# Substitutions in a nanobody directed at a PcfJ domain-containing protein

The target was a PcfJ domain-containing protein from Alistipes, possibly a single domain of it: MRKEDLQRKMQQAQAAEEQFRELKSRFFGISFADGTIRVRVLQSVAEHLLEGELMHHCVFTNNYYARPESLILTAQIGEQHIETIEVSLETFQIVQSRGVCNRPTAYHDRIIGLVEQNMEQIRRCASA

The starting nanobody, numbered sequentially along its chain, was: EVQLVESGGGLVQAGGSLRLSCVASGITIDNSPLAWYRQPPGNERDWVATIVGDVTNYADSVKGRFTVSRDNAKNTLYLQMNSLEPEDTATYYCWDSTRRIWGQGTLVTVSS

Predicted structure:
């Protein structure tokens, strides 16, 4: 059952990759850090699936990869994913930043500050 | 000047159908990623559907009932809405992802 569900989600993700690239590829490569925390834009629908699985939230199952106004980033320490961030491409504001099971982490304020300090990079890519 | 103008909204009974149009001027929509959003009264704007090339994606709440399409010759995006429910009541907006512009909206009211 869980194996079949994951396989179905992987097939869904693969089928959406071209659409996702058309919507979001101008933001690929955006990454910024404060020495410990690295924040980067998710670059594939498969990464949305992985993010949702690791963090136990609905970023993949709620189709954020297909929402043109929503840009999804992940905050990591090393290989550990610590929060998932949604930025509005209409307002360039942080809509939400959530850790495992949709809870904020001890790093929450640092992550918010880091994204806000680097919002101009996102805005510039959107204006291309 | 670039504009998106929605039309086709109105009052319809539950179970009914409407077709919304979004006419673009000042741009060609041919290969632009386009979307429909809706804003229910007193609520946030919600994503409804996206079309990129010939590929469509829908919110779960409308899948199977709504169909997005476009007519490049008329520079128009469509949303066919069938089996309408009161929860579909909202102002509907089209969105051009490349240029990041919204239309002005068209109100759909579904009565029970």
């Amino acid at each position: 059952m869980r194996k079949e569900d994951l396989q179905r989600k992987m097939q869904q993700a693969q089928a959406a990759e071209e659409q996702f690239r058309e919507l979001k590829s101008r933001f690929f490569g955006i990454s910024f850090a404060d020495g410990t925390i690295r924040v980067r834009v998710l670059q594939s629908v498969a990464e949305h699936l992985l993010e949702g699985e690791l963090m136990h939230h609905c970023v993949f199952t709620n189709n954020y990869y297909a929402r043109p106004e929503s840009l999804i980033l992940t905050a990591q320490i090393g290989e550990q994913h610590i929060e998932t961030i949604e930025v509005s491409l209409e307002t360039f504001q942080i809509v939400q930043s959530r850790g495992v099971c949709n809870r904020p982490t001890a790093y929450h304020d640092r992550i918010i500050g880091l994204v806000e300090q680097n919002m101009e990079q996102i805005r510039r890519c959107a204006s291309a | 000047e670039v504009q998106l103008v929605e039309s086709g909204g109105g009052l319809v009974q539950a179970g009914g159908s409407l077709r919304l149009s979004c006419v673009a001027s000042g741009i060609t929509i041919d290969n632009s990623p386009l979307a429909w959003y809706r804003q229910p009264p007193g609520n946030e704007r919600d994503w409804v559907a996206t079309i990129v090339g010939d590929v469509t994606n829908y919110a779960d709440s409308v899948k199977g009932r709504f169909t997005v399409s476009r007519d490049n010759a008329k520079n128009t995006l469509y949303l066919q809405m069938n089996s309408l429910e009161p929860e579909d009541t909202a102002t509907y907006y089209c969105w051009d992802s490349t240029r990041r512009i919204w239309g002005q909206g068209t109100l759909v009211t579904v009565s029970s």

Structures and outcomes alike were computed, each effect being judged from a predicted interface with nothing measured in the laboratory.

Design 1. T50S/N57D, both in CDR2, ranked far below the starting nanobody. T50 had formed a hydrogen bond to the backbone of the target's A66, and N57 had rested against the same residue. The variant could not be placed reliably on the target. It lacked a methyl group at 50 and carried a new negative charge at 57, and either might have been responsible.

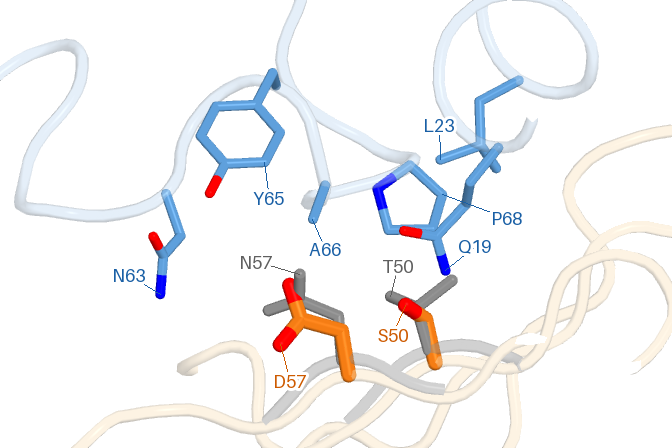
T50S/N57D laid onto the earlier pose near the target's N63, A66 and P68, with old side chains in gray, new ones in orange and target residues in blue. Here and below, any dashes link polar atoms that lie close in one sampled model; the text counts only contacts that most of the models share.

Design 2. P33S/N57H ranked about level with the starting nanobody and was not kept. In CDR1, P33 had packed against the target's L23, whereas serine only grazed E22 and L23. Histidine at 57 preserved the contact with the target's A66, while the binder's S97 lost its backbone hydrogen bond to the target's R26. These small losses appeared tolerable.

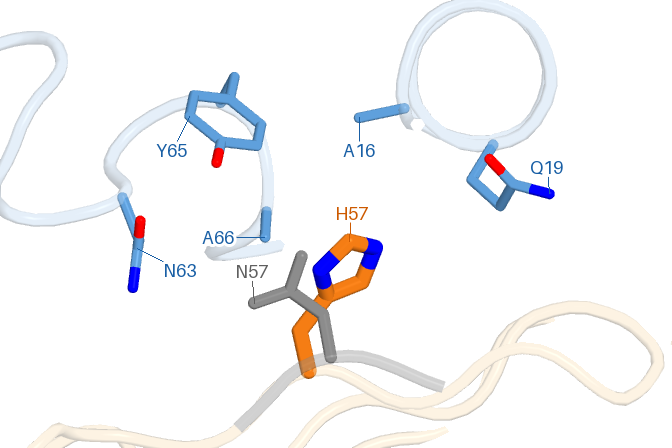
N57H beside the target's Q19, Y65 and A66.

Design 3. For A35Q/T98Q, the predicted effect was strongly negative. A35 in CDR1 had lain against the target's P68, and the backbone of T98 in CDR3 had bonded to the target's R26. No dependable pose emerged. A long polar glutamine may have been hard to fit where alanine met the proline ring, although the two substitutions were not separated.

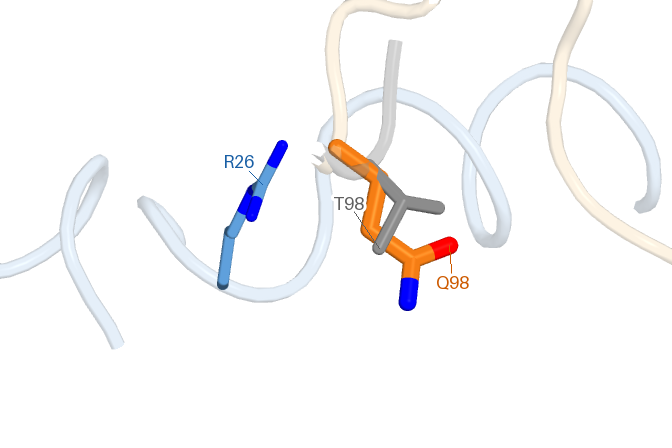
T98Q laid onto the earlier pose beside the target's R26.

Design 4. N31S/G53R scored above the starting nanobody and became the running best. Position 31 in CDR1 made no steady target contact before or after. In CDR2, G53 had made none either, but arginine reached the target's helical E22, packing against it and forming a salt bridge. The binder's T50 also gained contact with the target's P68, and its R100 gained a hydrogen bond to the backbone of the target's E90. The new charge pair was the likeliest explanation, though G53R was never tested alone.

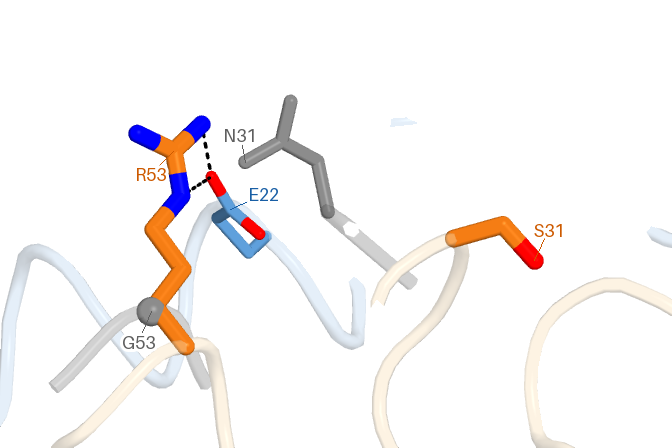
N31S/G53R, drawn with the target's E22.

Design 5. S97T/T98Y, in CDR3, ranked higher than the running best and replaced it. Both old residues had used their backbones to bond to the target's R26, and both bonds disappeared. T97 retained the packing of S97 against the target's P68, while the longer Y98 formed a hydrogen bond to the backbone of the target's E22. The extra methyl group or the aromatic ring could have improved the fit, but their contributions could not be told apart.

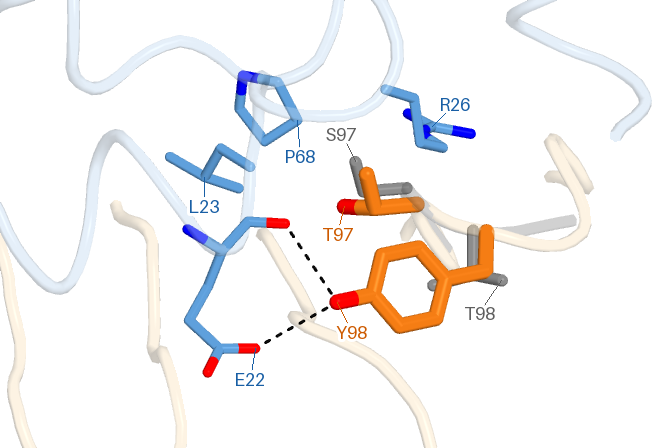
S97T/T98Y among the target's E22, L23, R26 and P68.

Design 6. A35L ranked far worse than the running best. Alanine had packed against the target's P68, and with leucine the complex could not be modelled with confidence. Since leucine is also nonpolar, size was the more plausible problem. The space beside the proline seemed to admit little more than a methyl group, which would also account for design 3.

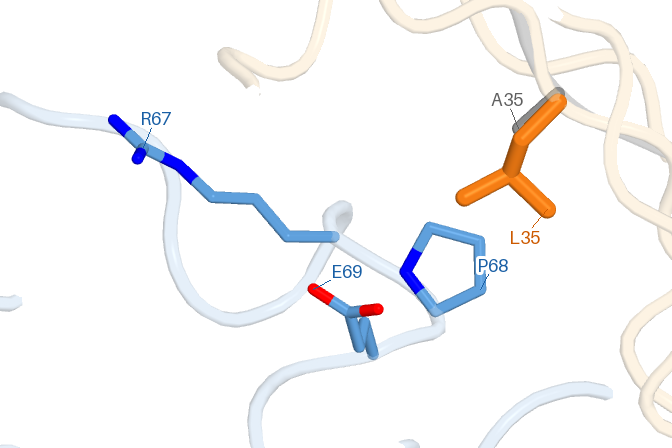
A35L laid onto the earlier pose near the target's R67, P68 and E69.

Design 7. V52F/Y98F scored far below the running best. V52 in CDR2 had nestled against Q19, E22 and L23 on a target helix, and Y98 had bonded to the backbone of that same E22. The variant's position on the target was uncertain. Phenylalanine at 98 removed only a hydroxyl group, whereas at 52 it added a bulky ring at a close contact, making crowding there the stronger suspicion.

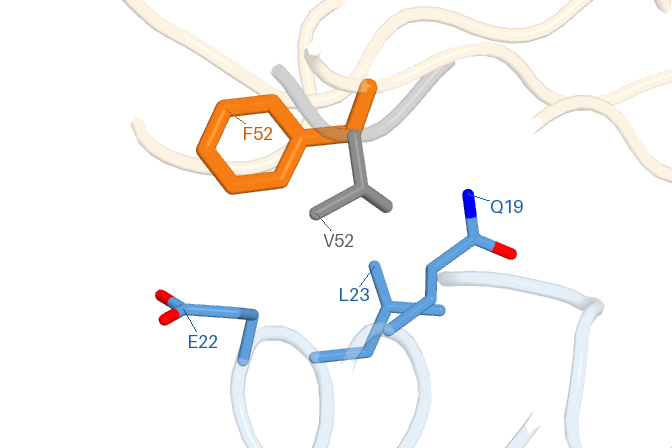
V52F beside the target's Q19, E22 and L23.

Design 8. The predicted effect of Y98T/R100M, both in CDR3, was large and negative. R100 had formed hydrogen bonds to the backbone of the target's L89 and E90 and packed against F92. Methionine touched the target's L89 and A126 but had no side-chain donors to offer. T98 gave up the bond to the target's E22 and merely brushed R26. The binder's T97 gained packing on the target's L23 and a backbone bond to R26, which evidently did not compensate.

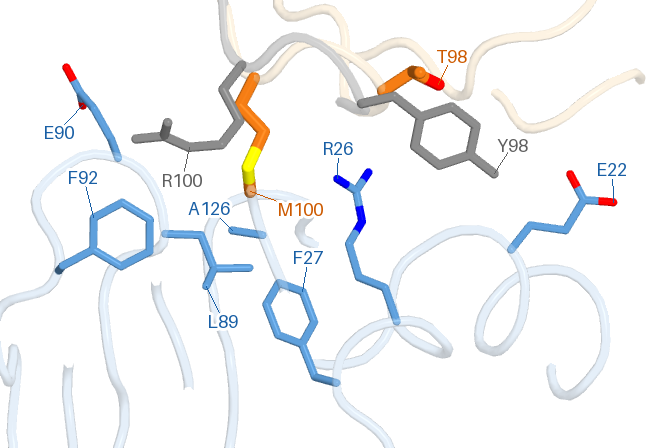
Y98T/R100M with the target's E22, R26, L89, E90, F92 and A126.

Design 9. T50I ranked far lower than the running best. Threonine had been packing against the target's L23 and P68 while bonding to the backbone of A66. With isoleucine, no convincing pose was found. The substitution kept the branched shape but exchanged the hydroxyl for a larger nonpolar group, suggesting that the site needed the hydrogen bond, the compact size or both.

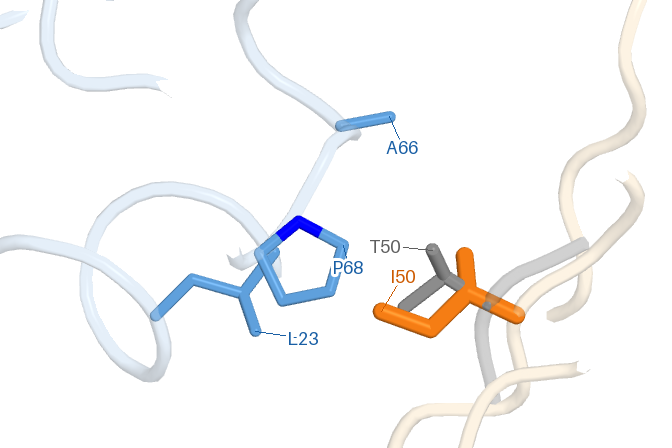
T50I near the target's L23, A66 and P68.

Design 10. N57F ranked better and was carried forward as the running best. Asparagine had touched only the target's A66. Phenylalanine kept that contact and added A16, Q19 and Y65, spanning two helical segments of the target. As the sole substitution, it could be credited with the gain, probably because its broad ring covered surface that the small amide had left exposed.

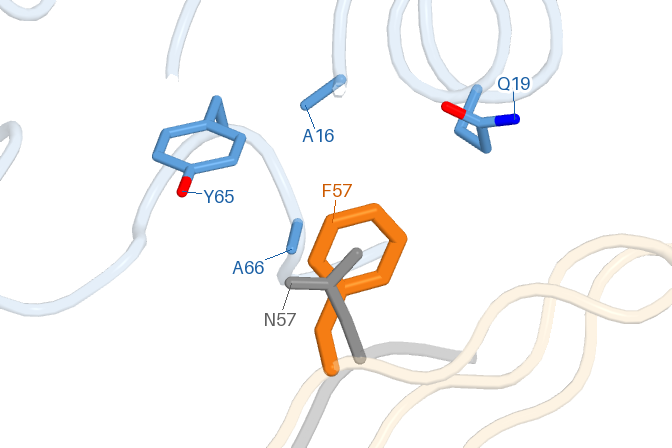
N57F among the target's A16, Q19, Y65 and A66.

Design 11. Y98F/R100P scored far below the new running best. F98 packed against the target's R26 in place of the tyrosine's bond to E22. Proline at 100 made no steady contact, forfeiting the arginine's bonds to the target's L89 and E90 and its packing on F92. As in design 8, the binder's T97 picked up contacts with the target's L23 and R26. Proline could also have constrained CDR3, but the lost arginine contacts were common to both designs.

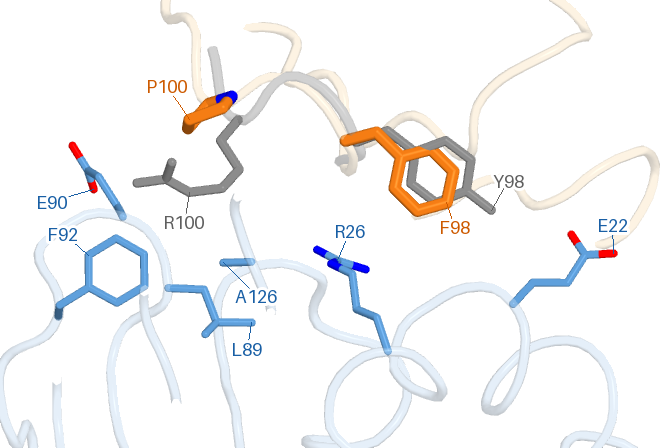
Y98F/R100P with the target's E22, R26, L89, E90 and F92.

Design 12. T50N had a strongly negative predicted effect. Asparagine still bonded to the backbone of the target's A66 and touched P68, but no longer reached L23. The binder's Y37, W47 and F57 lost packing against the target's P68, A66 and Y65, respectively, although Y98 gained a hydrogen bond to the target's E22. Keeping the bond to A66 was therefore not enough. Threonine's shape seemed to let its neighbours sit closely as well.

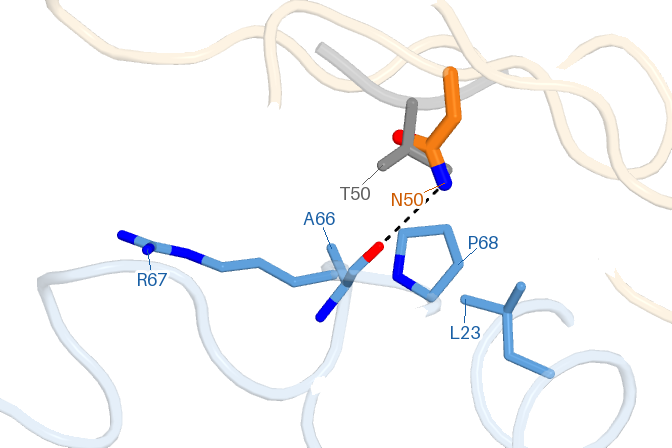
T50N beside the target's L23, A66, R67 and P68.

Design 13. R100Q ranked worse than the running best. Glutamine preserved the hydrogen bond to the backbone of the target's L89, but lost the bond to E90 and the packing on F92. This single substitution showed that arginine mattered in itself, presumably because its length and several donor groups let it engage more of the target's loop at once.

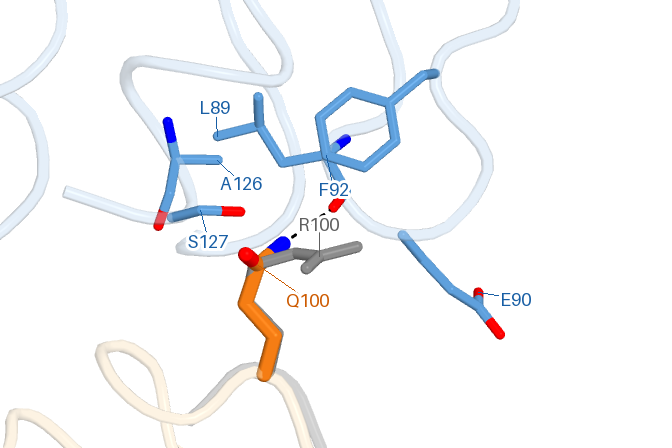
R100Q near the target's L89, E90 and F92.

Design 14. T50E/T97V ranked far lower than the running best. Both threonines had touched the target's P68, with T50 also contacting L23 and A66, and the variant yielded no reliable pose. Valine at 97 was close to threonine in shape. Glutamate at 50 was longer, charged and unable to donate a hydrogen bond, so it was the likelier cause, though this was not isolated.

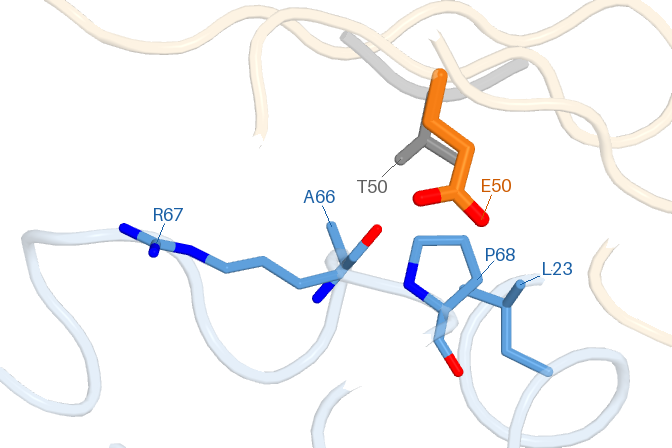
T50E laid onto the earlier pose near the target's L23, A66 and P68.

Design 15. With V52I, the design scored far below the running best. Isoleucine touched the same target residues as valine: Q19, E22 and L23. However, the binder's T50 lost its packing against the target's L23 and P68, while R100 gained a contact with the target's A126. One extra carbon may have held CDR2 slightly away from the helix. That would agree with design 7, although the contacts only partly explained so large a drop.

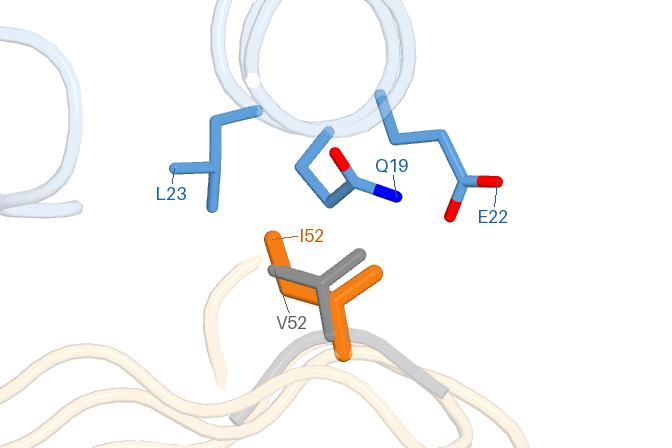
V52I against the target's Q19, E22 and L23.

Design 16. T50F/F57L ranked far worse, and the nanobody was modelled in a different pose. F50 lay against the target's L6 and M10 instead of L23, A66 and P68. L57 touched the target's E53 and L54, leaving the patch around Y65 and A66. The original site probably could not accommodate a ring at 50, and the relocation revealed little about leucine at 57 by itself.

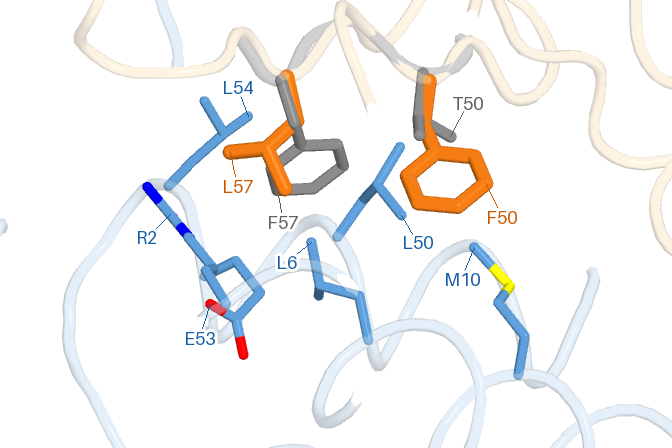
T50F/F57L, with the old binder laid onto the new pose near the target's L6, M10, E53 and L54.

Design 17. For T50D, the predicted effect was again strongly negative. No trustworthy pose remained to compare with threonine's contacts to the target's L23, A66 and P68. Although aspartate is small, it would have placed a negative charge beside nonpolar side chains and removed the hydroxyl donor, both plausible penalties in this confined site.

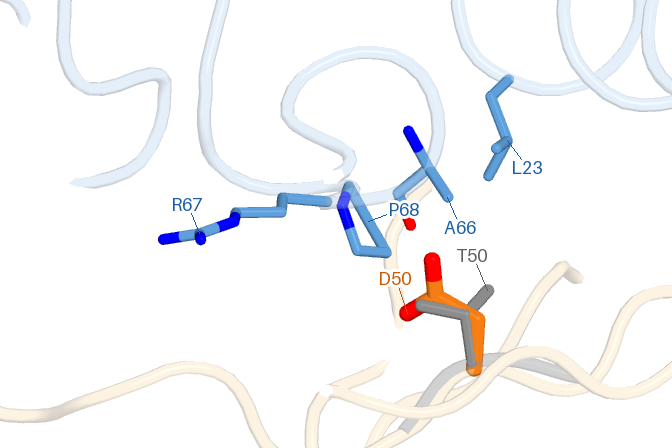
T50D laid onto the earlier pose near the target's L23, A66 and P68.

Design 18. Y58W/Y98I scored below the running best. In CDR2, tryptophan retained the hydrogen bond that the backbone of Y58 had made to the target's N63. Isoleucine at 98 lost the bond to the target's E22 and only skimmed E22, R26 and A126. The visible loss was thus at 98, where a shorter branched side chain may have fitted less well than a ring, but a cost from W58 could not be excluded.

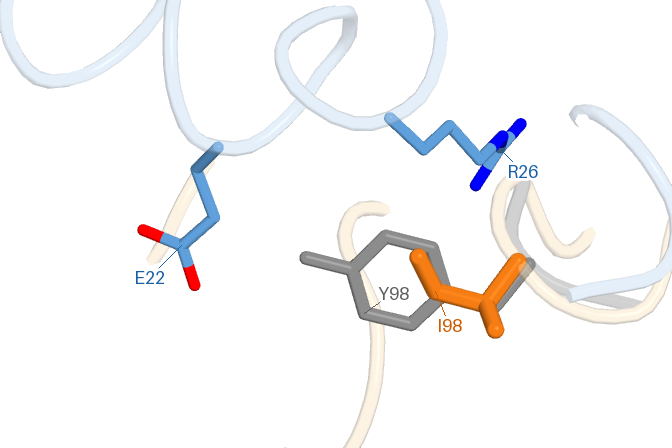
Y98I beside the target's E22 and R26.

Design 19. Y98F ranked about the same as the running best and was not adopted. The hydrogen bond to the backbone of the target's E22 gave way to packing against R26, and the binder's P33 gained a contact with the target's E22. The hydroxyl therefore seemed dispensable when the ring remained. This pointed to R100P as the main liability in design 11 and, less directly, to V52F in design 7.

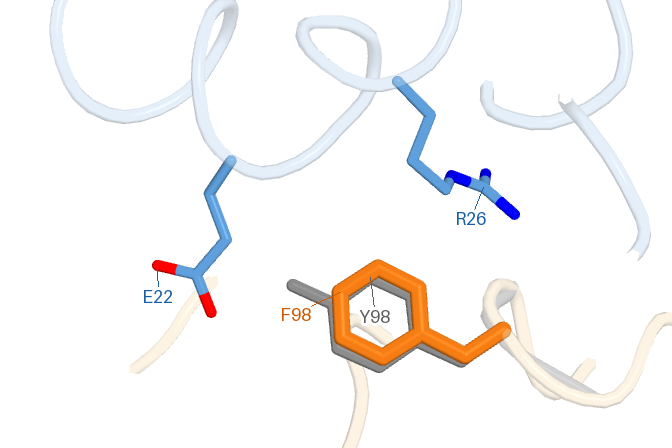
Y98F beside the target's E22 and R26.

The best design overall was design 10, carrying N31S/G53R/N57F/S97T/T98Y. It ranked far higher than the starting nanobody, and its interface was predicted with confidence.

Its sequence was: EVQLVESGGGLVQAGGSLRLSCVASGITIDSSPLAWYRQPPGNERDWVATIVRDVTFYADSVKGRFTVSRDNAKNTLYLQMNSLEPEDTATYYCWDTYRRIWGQGTLVTVSS

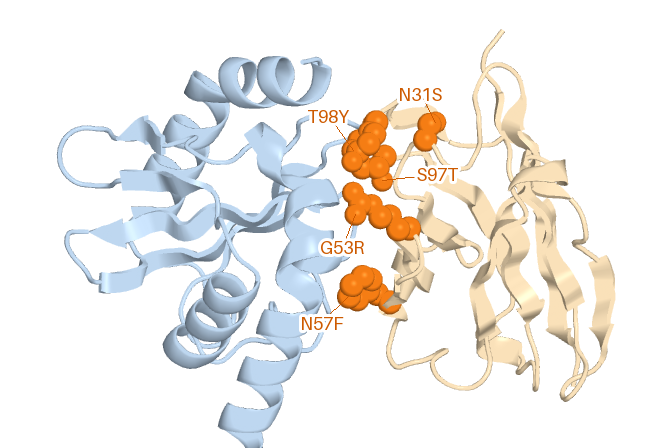
The final complex, with the target in pale blue, the binder in pale orange and side chains differing from the start as orange spheres.

The predictions favored a compact, closely fitted centre. The binder's A35 lay against the target's P68, T50 linked L23, A66 and P68, and V52 fitted against Q19, E22 and L23. Every design that altered one of these three binder positions ranked far lower. Larger side chains were best avoided at all three, and at 50 neither charge nor another polar residue replaced threonine's combination of shape and hydroxyl.

Around that centre, the predictions favored longer or aromatic side chains. Phenylalanine at binder position 57 covered the target's A16, Q19, Y65 and A66. Arginine at 53, introduced together with N31S, formed salt bridges with the target's E18 and E22 in the final model. Position 98 accepted either tyrosine or phenylalanine, with T97 beside it on the target's P68. At 100, arginine was preferred to every replacement tried, bonding to the backbone of the target's L89 and E90 and packing on F92.

The framework completed the modelled interface. The binder's Y37 contacted the target's P68 and E69, W47 lay on N63, A66 and R67, and R45 and W102 engaged E90. These residues were never varied, nor were V55 and W95 in the binding loops, so the predictions supported keeping them only as part of the best-ranked arrangement.